# Mutating a nanobody against ribosomal protein L7

An arginine sits in a loop at the start of the target chain, its long, positively charged side chain flanked by a lysine and a leucine. It marks one edge of a nanobody's modelled site on 50S ribosomal protein L7 from Acholeplasmataceae. All structures and binding effects here come from computation, not measurement.

The target: MKRLKDTCSPLNLGLAYRAKKLVHGTENSLTAIKSKQATLVIIAADASANTIKKITDKAQFYQIDYLIGFETKILSKAIGKSNIKVVSLLDEGFKKMFI

The starting nanobody: DVQLVESGGGLVQAGGSLGLSCAASGTTYGVLYKGWYRQAPGKQREMVATSSAAGIIKYADSAKGRFTISRDNAKNTVYLQMNSLKPEDTAVYYCNYILGAINGDYDDYWGQGTQVTVSS

Folding the sequences together gives this model.
């Protein structure tokens, strides 16, 4: 059993986005995973089973940590977007705020 | 920390109804699964009903057609409406929240349970 950190919050997603240390969307996240630029992939809790499997399979293959959490609405609002189901952090410092 | 508090348990005659609720205290930004489990004396805890964030609902065979799980995401609360209760439904009912998953490891929480007793 693992616990989400207290700093696992939408505010820190917004900070990562403004610092240009976050890409959003399934395709951008897959690219970041394959290039090993992603340090943590975050998948919305209400994403479809197909989206979850696609991202987690790739993250596992490339040995990138992943987190399933935040509902789509909260994840999207944190970065000022809509209907964002997947984001990828590009920085170890920001990753440590979540896991 | 997140704490889960169940309510709505009690004593009811066979054929009656009860509504259970489970509210989370503390801040959450999403819940991957919410569910109800039960444990009768001398038996293993069993799933009764689960609801995923994606809207997938599952019921144990013993609950289908009689029990309904629902959720109020704004209140971070899950409900179990139990109709046509039978003595076999007598158990402690537990709510379970899975807040997220890290590399496939669940971050889950359990309530203390609420007793449901169905008299014949």
């Amino acid at each position: 059993m693992k616990r989400l950190k207290d700093t696992c919050s939408p505010l820190n997603l917004g900070l990562a986005y403004r610092a240009k240390k976050l890409v959003h969307g399934t395709e951008n996240s897959l690219t970041a995973i394959k290039s090993k630029q992603a340090t943590l992939v975050i998948i919305a809790a209400d994403a479809s089973a197909n989206t979850i499997k696609k991202i987690t399979d790739k993250a596992q293959f490339y040995q990138i940590d992943y987190l399933i959490g935040f509902e789509t609405k909260i994840l999207s609002k944190a970065i000022g977007k809509s209907n964002i189901k997947v984001v990828s952090l590009l920085d170890e410092g920001f990753k440590k705020m979540f896991i | 920390d997140v704490q889960l508090v169940e309510s709505g348990g009690g004593l009811v005659q066979a054929g009656g109804s009860l509504g259970l609720s489970c509210a989370a205290s503390g801040t959450t930004y999403g819940v991957l699964y919410k569910g109800w489990y039960r444990q009768a004396p001398g038996k293993q805890r069993e799933m009764v009903a689960t609801s995923s964030a994606a809207g997938i609902i599952k019921y144990a065979d013993s609950a289908k057609g009689r029990f309904t799980i629902s959720r109020d995401n704004a209140k971070n609360t899950v409900y179990l409406q139990m109709n046509s209760l039978k003595p076999e439904d007598t158990a402690v009912y537990y709510c379970n929240y899975i807040l997220g998953a890290i590399n496939g490891d669940y971050d889950d929480y359990w309530g203390q349970g609420t007793q449901v007793t169905v008299s014949s």

Numbering runs sequentially along each chain, not by an antibody scheme. The binder's CDR3 loop pairs its backbone with a target strand at Y66 and I68, and also reaches that arginine, R3. CDR1 lies against target S9, P10, F70 and I74, while CDR2 meets A45 and D46. Each mutant is made from, and compared with, the parent: the best design so far.

## A101L and Y109N

When A101L and Y109N enter the parent's CDR3, predicted binding weakens. Leucine keeps alanine's backbone hydrogen bond and packing with target I68, while asparagine trades tyrosine's packing against target R3 for a hydrogen bond. Binder Y29 also loses hold of target E71 and I74. Either mutation could be responsible, and neither is kept.

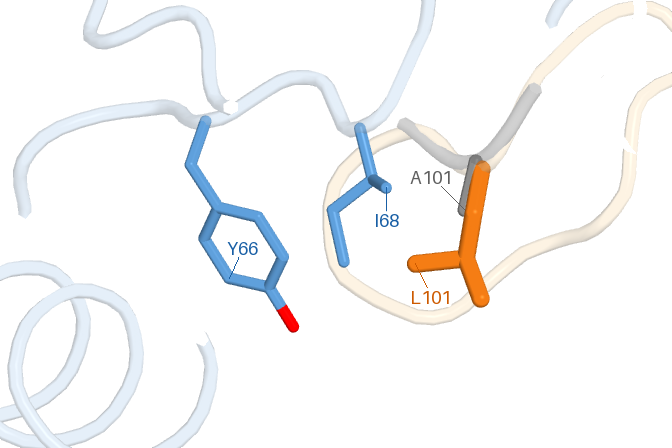
A101L beside target Y66 and I68, with the old side chain gray, the new one orange and target residues blue. Only one of the repeated predictions is pictured each time, with dashes for its possible hydrogen bonds; some don't hold up in repeat predictions, and the text doesn't count them.

## G100A and D105R

Scoring G100A with D105R suggests better binding. In CDR3, G100 only grazes target I68, whereas alanine rests against target L4. Position 105 has no steady contact before or after. The added methyl may fill a small hydrophobic gap, though the charge change could also contribute. This mutant becomes the parent.

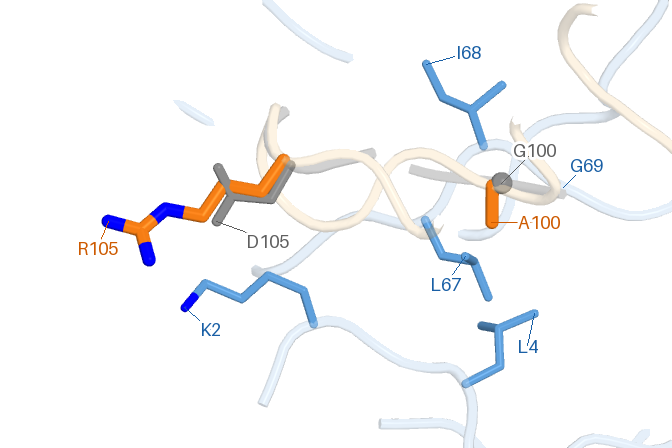
G100A and D105R, with target K2, L4 and I68.

## N103M and R105Y

According to the prediction, N103M with R105Y makes the binder far worse at holding the target. N103 hydrogen-bonds to target D65 and the Y66 backbone. Methionine lacks its amide and ends up against target I74 in a shifted pose, while Y105 meets target M1, K2 and R3. The new contacts apparently cannot replace the polar ones, so the parent stays.

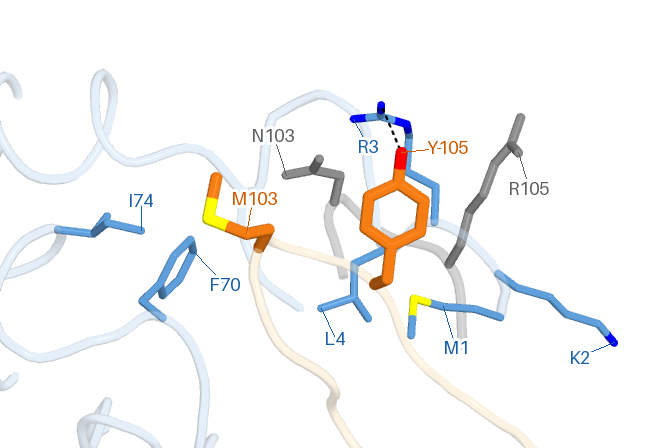
N103M and R105Y near target M1, R3 and I74, with the old binder laid onto the new pose.

## L99F and G104I

With L99F and G104I in CDR3, predicted binding drops sharply. Phenylalanine, like leucine, only brushes the target around I68. Isoleucine loses the hydrogen bond from glycine's backbone to target Y66, perhaps because a branched residue restricts the loop. The two effects cannot be separated, and both mutations are dropped.

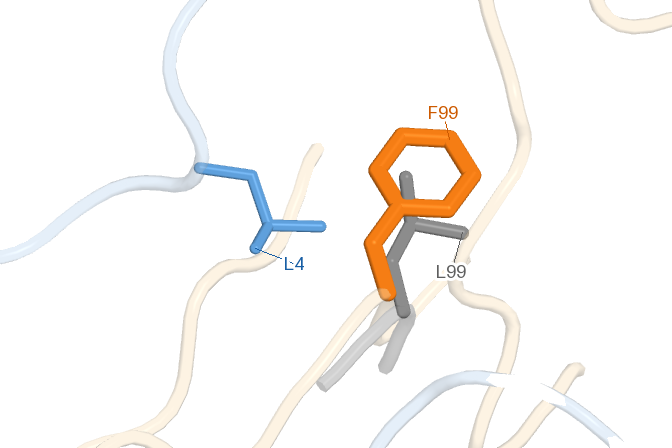
L99F beside target L4.

## G30R and D108I

Scoring G30R with D108I points to poorer binding. In CDR1, G30 hardly reaches target E71, while arginine spreads across L4, C8, G69 and F70. But position 108 loses its backbone hydrogen bond to target R3, as does binder Y29 to target E71. Added contact need not mean a better interface, and the parent stands.

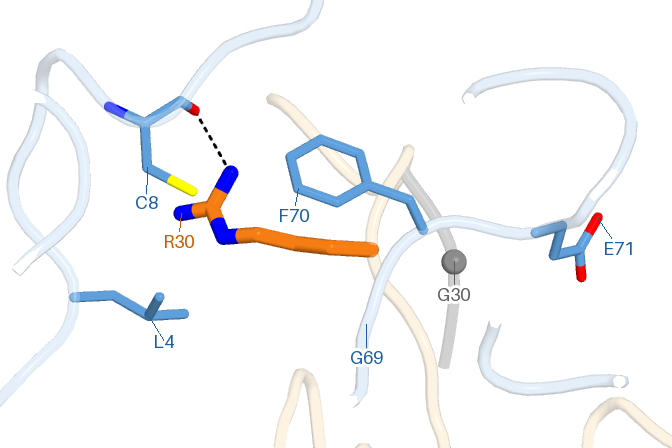
G30R among target L4, C8, F70 and E71.

## I102L

The prediction is that I102L loosens the binder's hold. Isoleucine in this CDR3 position touches target R3, L4 and I99, and leucine retains only I99. The side chains are isomers, so the position of the branch probably matters to the fit. Isoleucine stays.

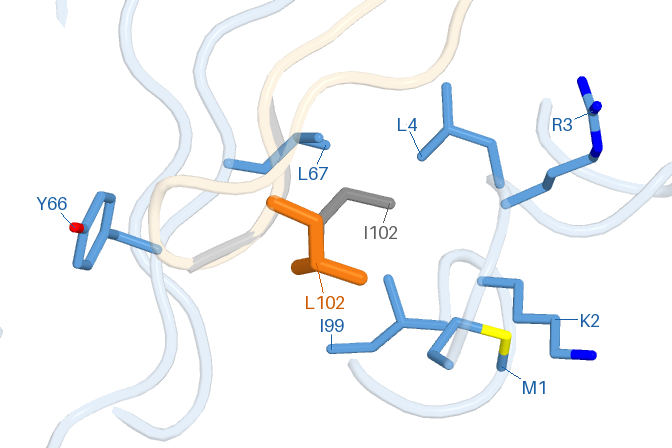
I102L with target R3, L4 and I99.

## A101V

When A101V is introduced, predicted binding is essentially unchanged. Valine makes the same backbone hydrogen bond and packing contact with target I68 as alanine. There seems to be room for a slightly larger side chain but no reward for it, so alanine is retained.

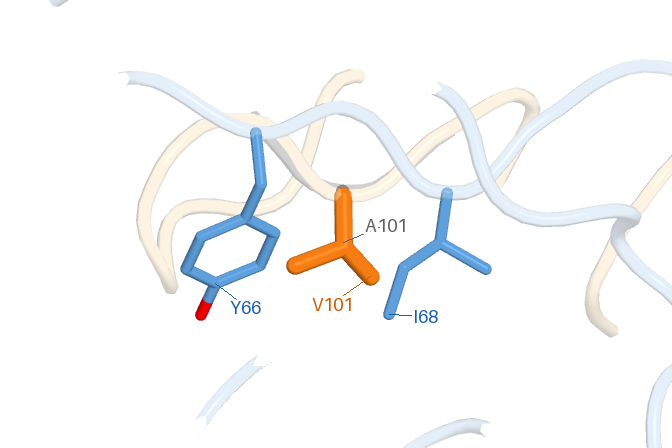
A101V beside target Y66 and I68.

## N103D

Scoring N103D suggests much poorer binding. Asparagine bonds to target D65 and Y66, but with aspartate the binder cannot be placed reliably. Aspartate has nearly the same shape, yet its side chain cannot donate a hydrogen bond and would bring negative charge up to D65. That likely explains the loss, and N103 remains.

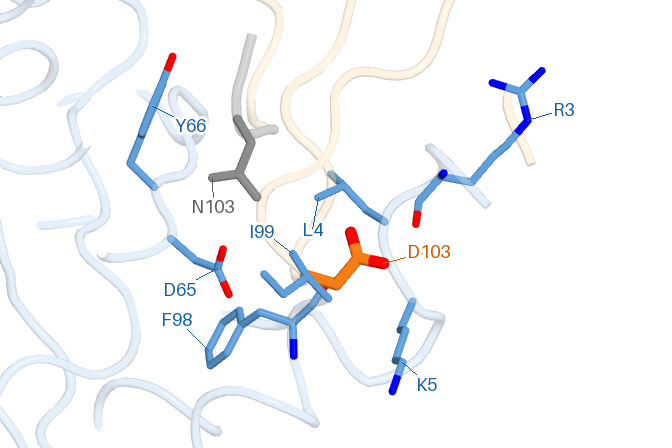
N103D laid onto the parent's pose, near target D65 and Y66.

## L32I

According to the prediction, L32I leaves the binder worse at holding the target. This CDR1 leucine spans target A45 and I68, whereas isoleucine reaches only I68. Binder A53 also slips off target D46, and binder Y29 off target E71 and I74. The altered branching may reseat the loops, and the mutation is dropped.

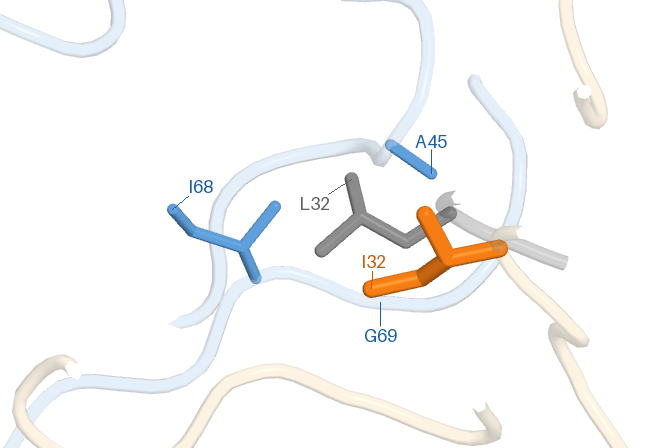
L32I with target A45, I68 and G69.

## A54M

Putting A54M into CDR2 weakens predicted binding. Alanine sits lightly against target A45, D46 and A47. Methionine packs against D46, but binder A53 loses that contact and binder Y29 again parts from target E71 and I74. The longer side chain may nudge its neighbours away, so alanine stays.

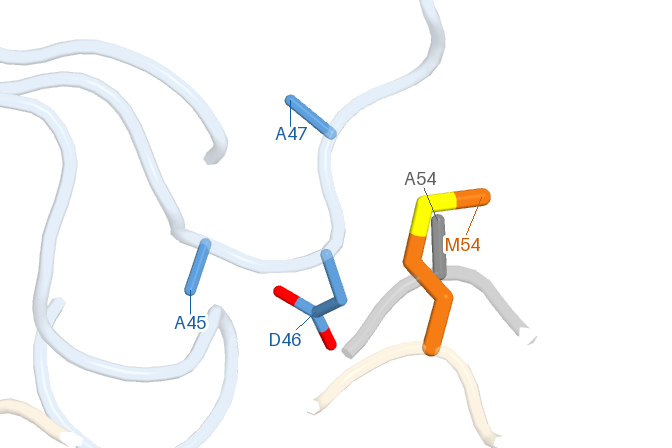
A54M beside target A45, D46 and A47.

## A100E

Scoring A100E indicates far poorer binding. Alanine nestles against target L4, while the glutamate mutant finds no dependable pose. A larger, charged group is probably hard to bury among target L4, L67 and I68, where it would shed water without gaining a partner. The parent is unchanged.

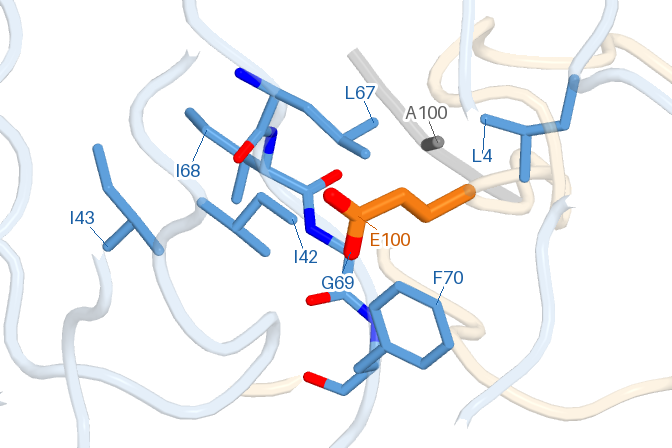
A100E laid onto the parent's pose, near target L4, L67 and I68.

## A101G and Y109I

Together, A101G and Y109I are predicted to make the binder's hold much worse. Position 101 loses its packing and backbone hydrogen bond with target I68, and isoleucine only skims target R3, where tyrosine packed. A floppier backbone, the missing ring or both could be the cause. Neither mutation is kept.

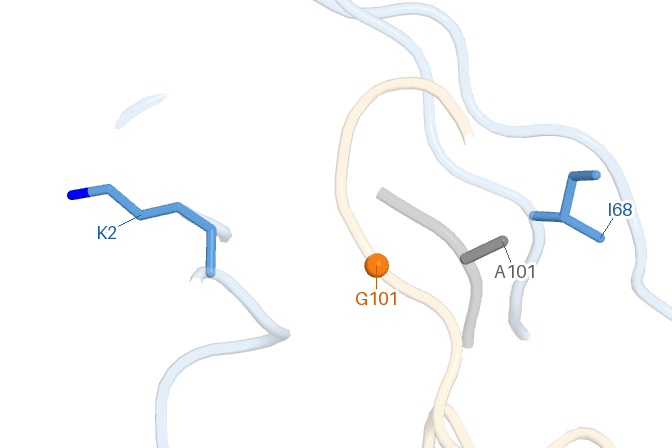
A101G with target K2 and I68.

## A100I and Y109H

When A100I and Y109H are introduced, predicted binding falls steeply. The parent sets A100 against target L4 and Y109 against target R3, but the mutant has no trustworthy placement. Isoleucine may overfill the space that suits alanine, although histidine could share the blame. The parent carries on.

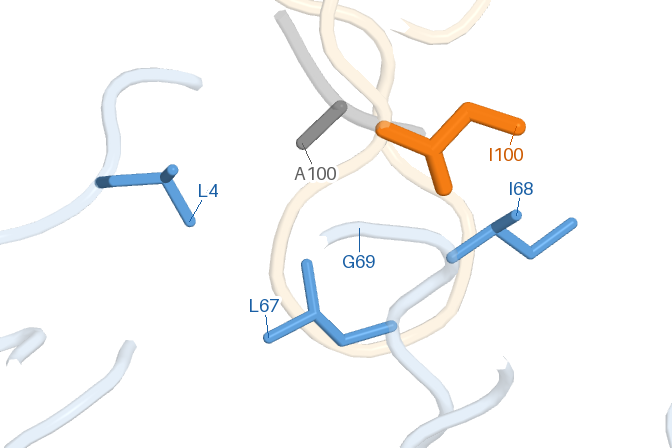
A100I laid onto the parent's pose, near target L4, L67 and I68.

## Y29L and I102W

Scoring Y29L with I102W suggests a large loss of binding. Y29 normally covers target S9, P10, F70 and I74, and I102 fits against target R3, L4 and I99. No convincing complex emerges for the mutant. Leucine may cover too little, or tryptophan may be too bulky, and both are discarded.

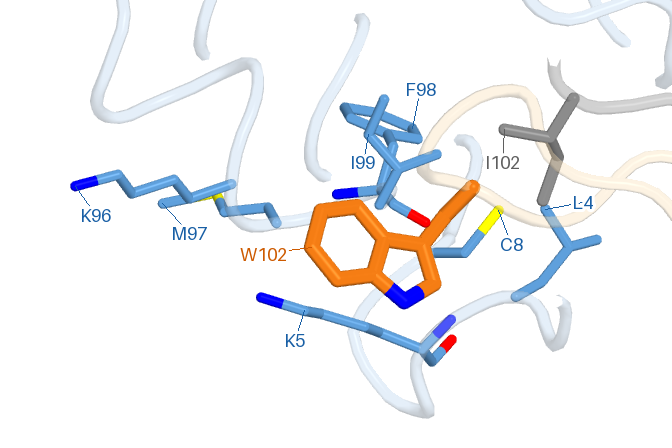
I102W laid onto the parent's pose, near target L4, F98 and I99.

## D107Y

According to the prediction, D107Y makes the binder better at holding the target. This CDR3 aspartate forms a salt bridge with target R3 and a hydrogen bond to the L4 backbone. Tyrosine gives up both and lies across K2, R3 and L4, while binder I102 moves from target L4 to L67. Exposed salt bridges often contribute little, so a ring against these long side chains may be worth more. This mutant becomes the parent.

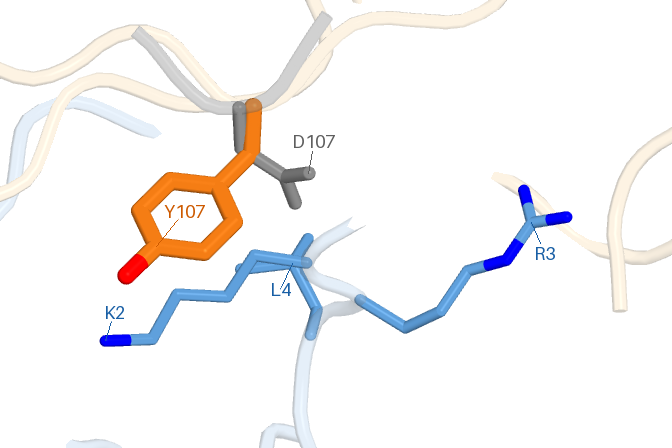
D107Y with target K2, R3 and L4.

## L99K

When L99K enters the new parent, predicted binding is greatly weakened. Leucine lightly touches target L4, I68 and G69. Lysine packs against L4, but binder A100 loses its contact there, and binder D1 comes near the like-charged target D6. Lysine may disturb this hydrophobic patch, and it is not kept.

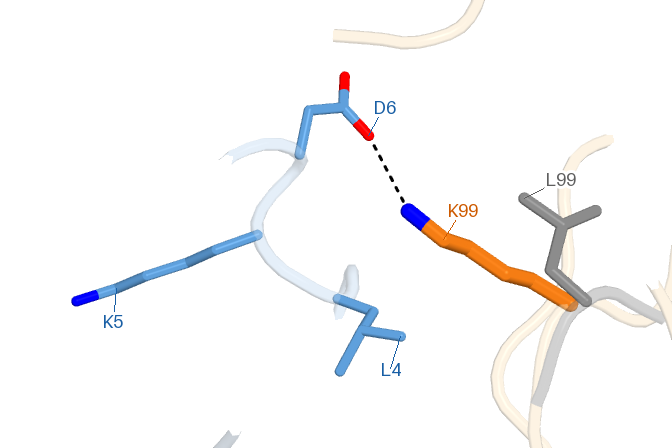
L99K with target L4, K5 and D6.

## The design with G100A, D105R and D107Y

The best design overall is: DVQLVESGGGLVQAGGSLGLSCAASGTTYGVLYKGWYRQAPGKQREMVATSSAAGIIKYADSAKGRFTISRDNAKNTVYLQMNSLKPEDTAVYYCNYILAAINGRYYDYWGQGTQVTVSS

Its predicted binding is far better than the starting nanobody's, and its interface is modelled with confidence. Target R3 now forms a salt bridge with binder D1, although binder R105 sits near the like-charged target K2.

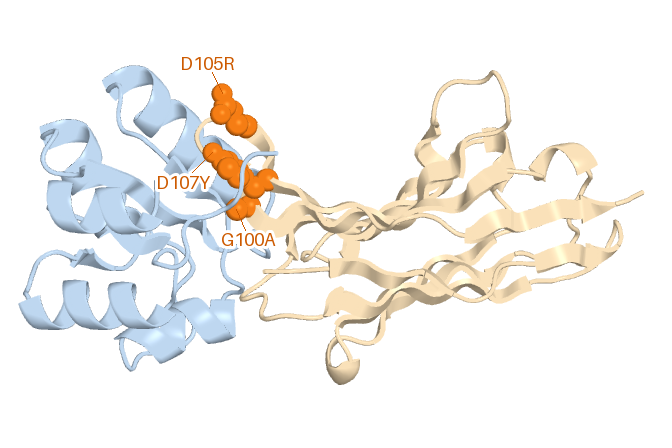
The final complex, with the target pale blue, the binder pale orange and the side chains from G100A, D105R and D107Y as orange spheres.

## What this target wants

The predictions favor a CDR3 that pairs with the target strand, using the backbones of binder 101 and 103 against target I68 and Y66. Alanine or valine serves at 101, while 103 prefers asparagine's neutral amide beside target D65.

Around that pairing, they favor closely fitted packing: a small alanine at binder 100 against target L4, isoleucine at 102 against target I99, and tyrosine at 107 across target K2, R3 and L4. Leucine suits binder 32 and 99, and alanine suits 54. Binder Y29, G104 and Y109 look worth keeping, though none is mutated alone, and many weaker mutants lose Y29's backbone bond to target E71.

They disfavor acidic residues at binder 100 or 103, lysine at 99, methionine at 54 and probably extra bulk at 100 or 102. Even exchanging leucine and isoleucine at 32 or 102 costs predicted binding, so side-chain shape appears to matter along with hydrophobicity.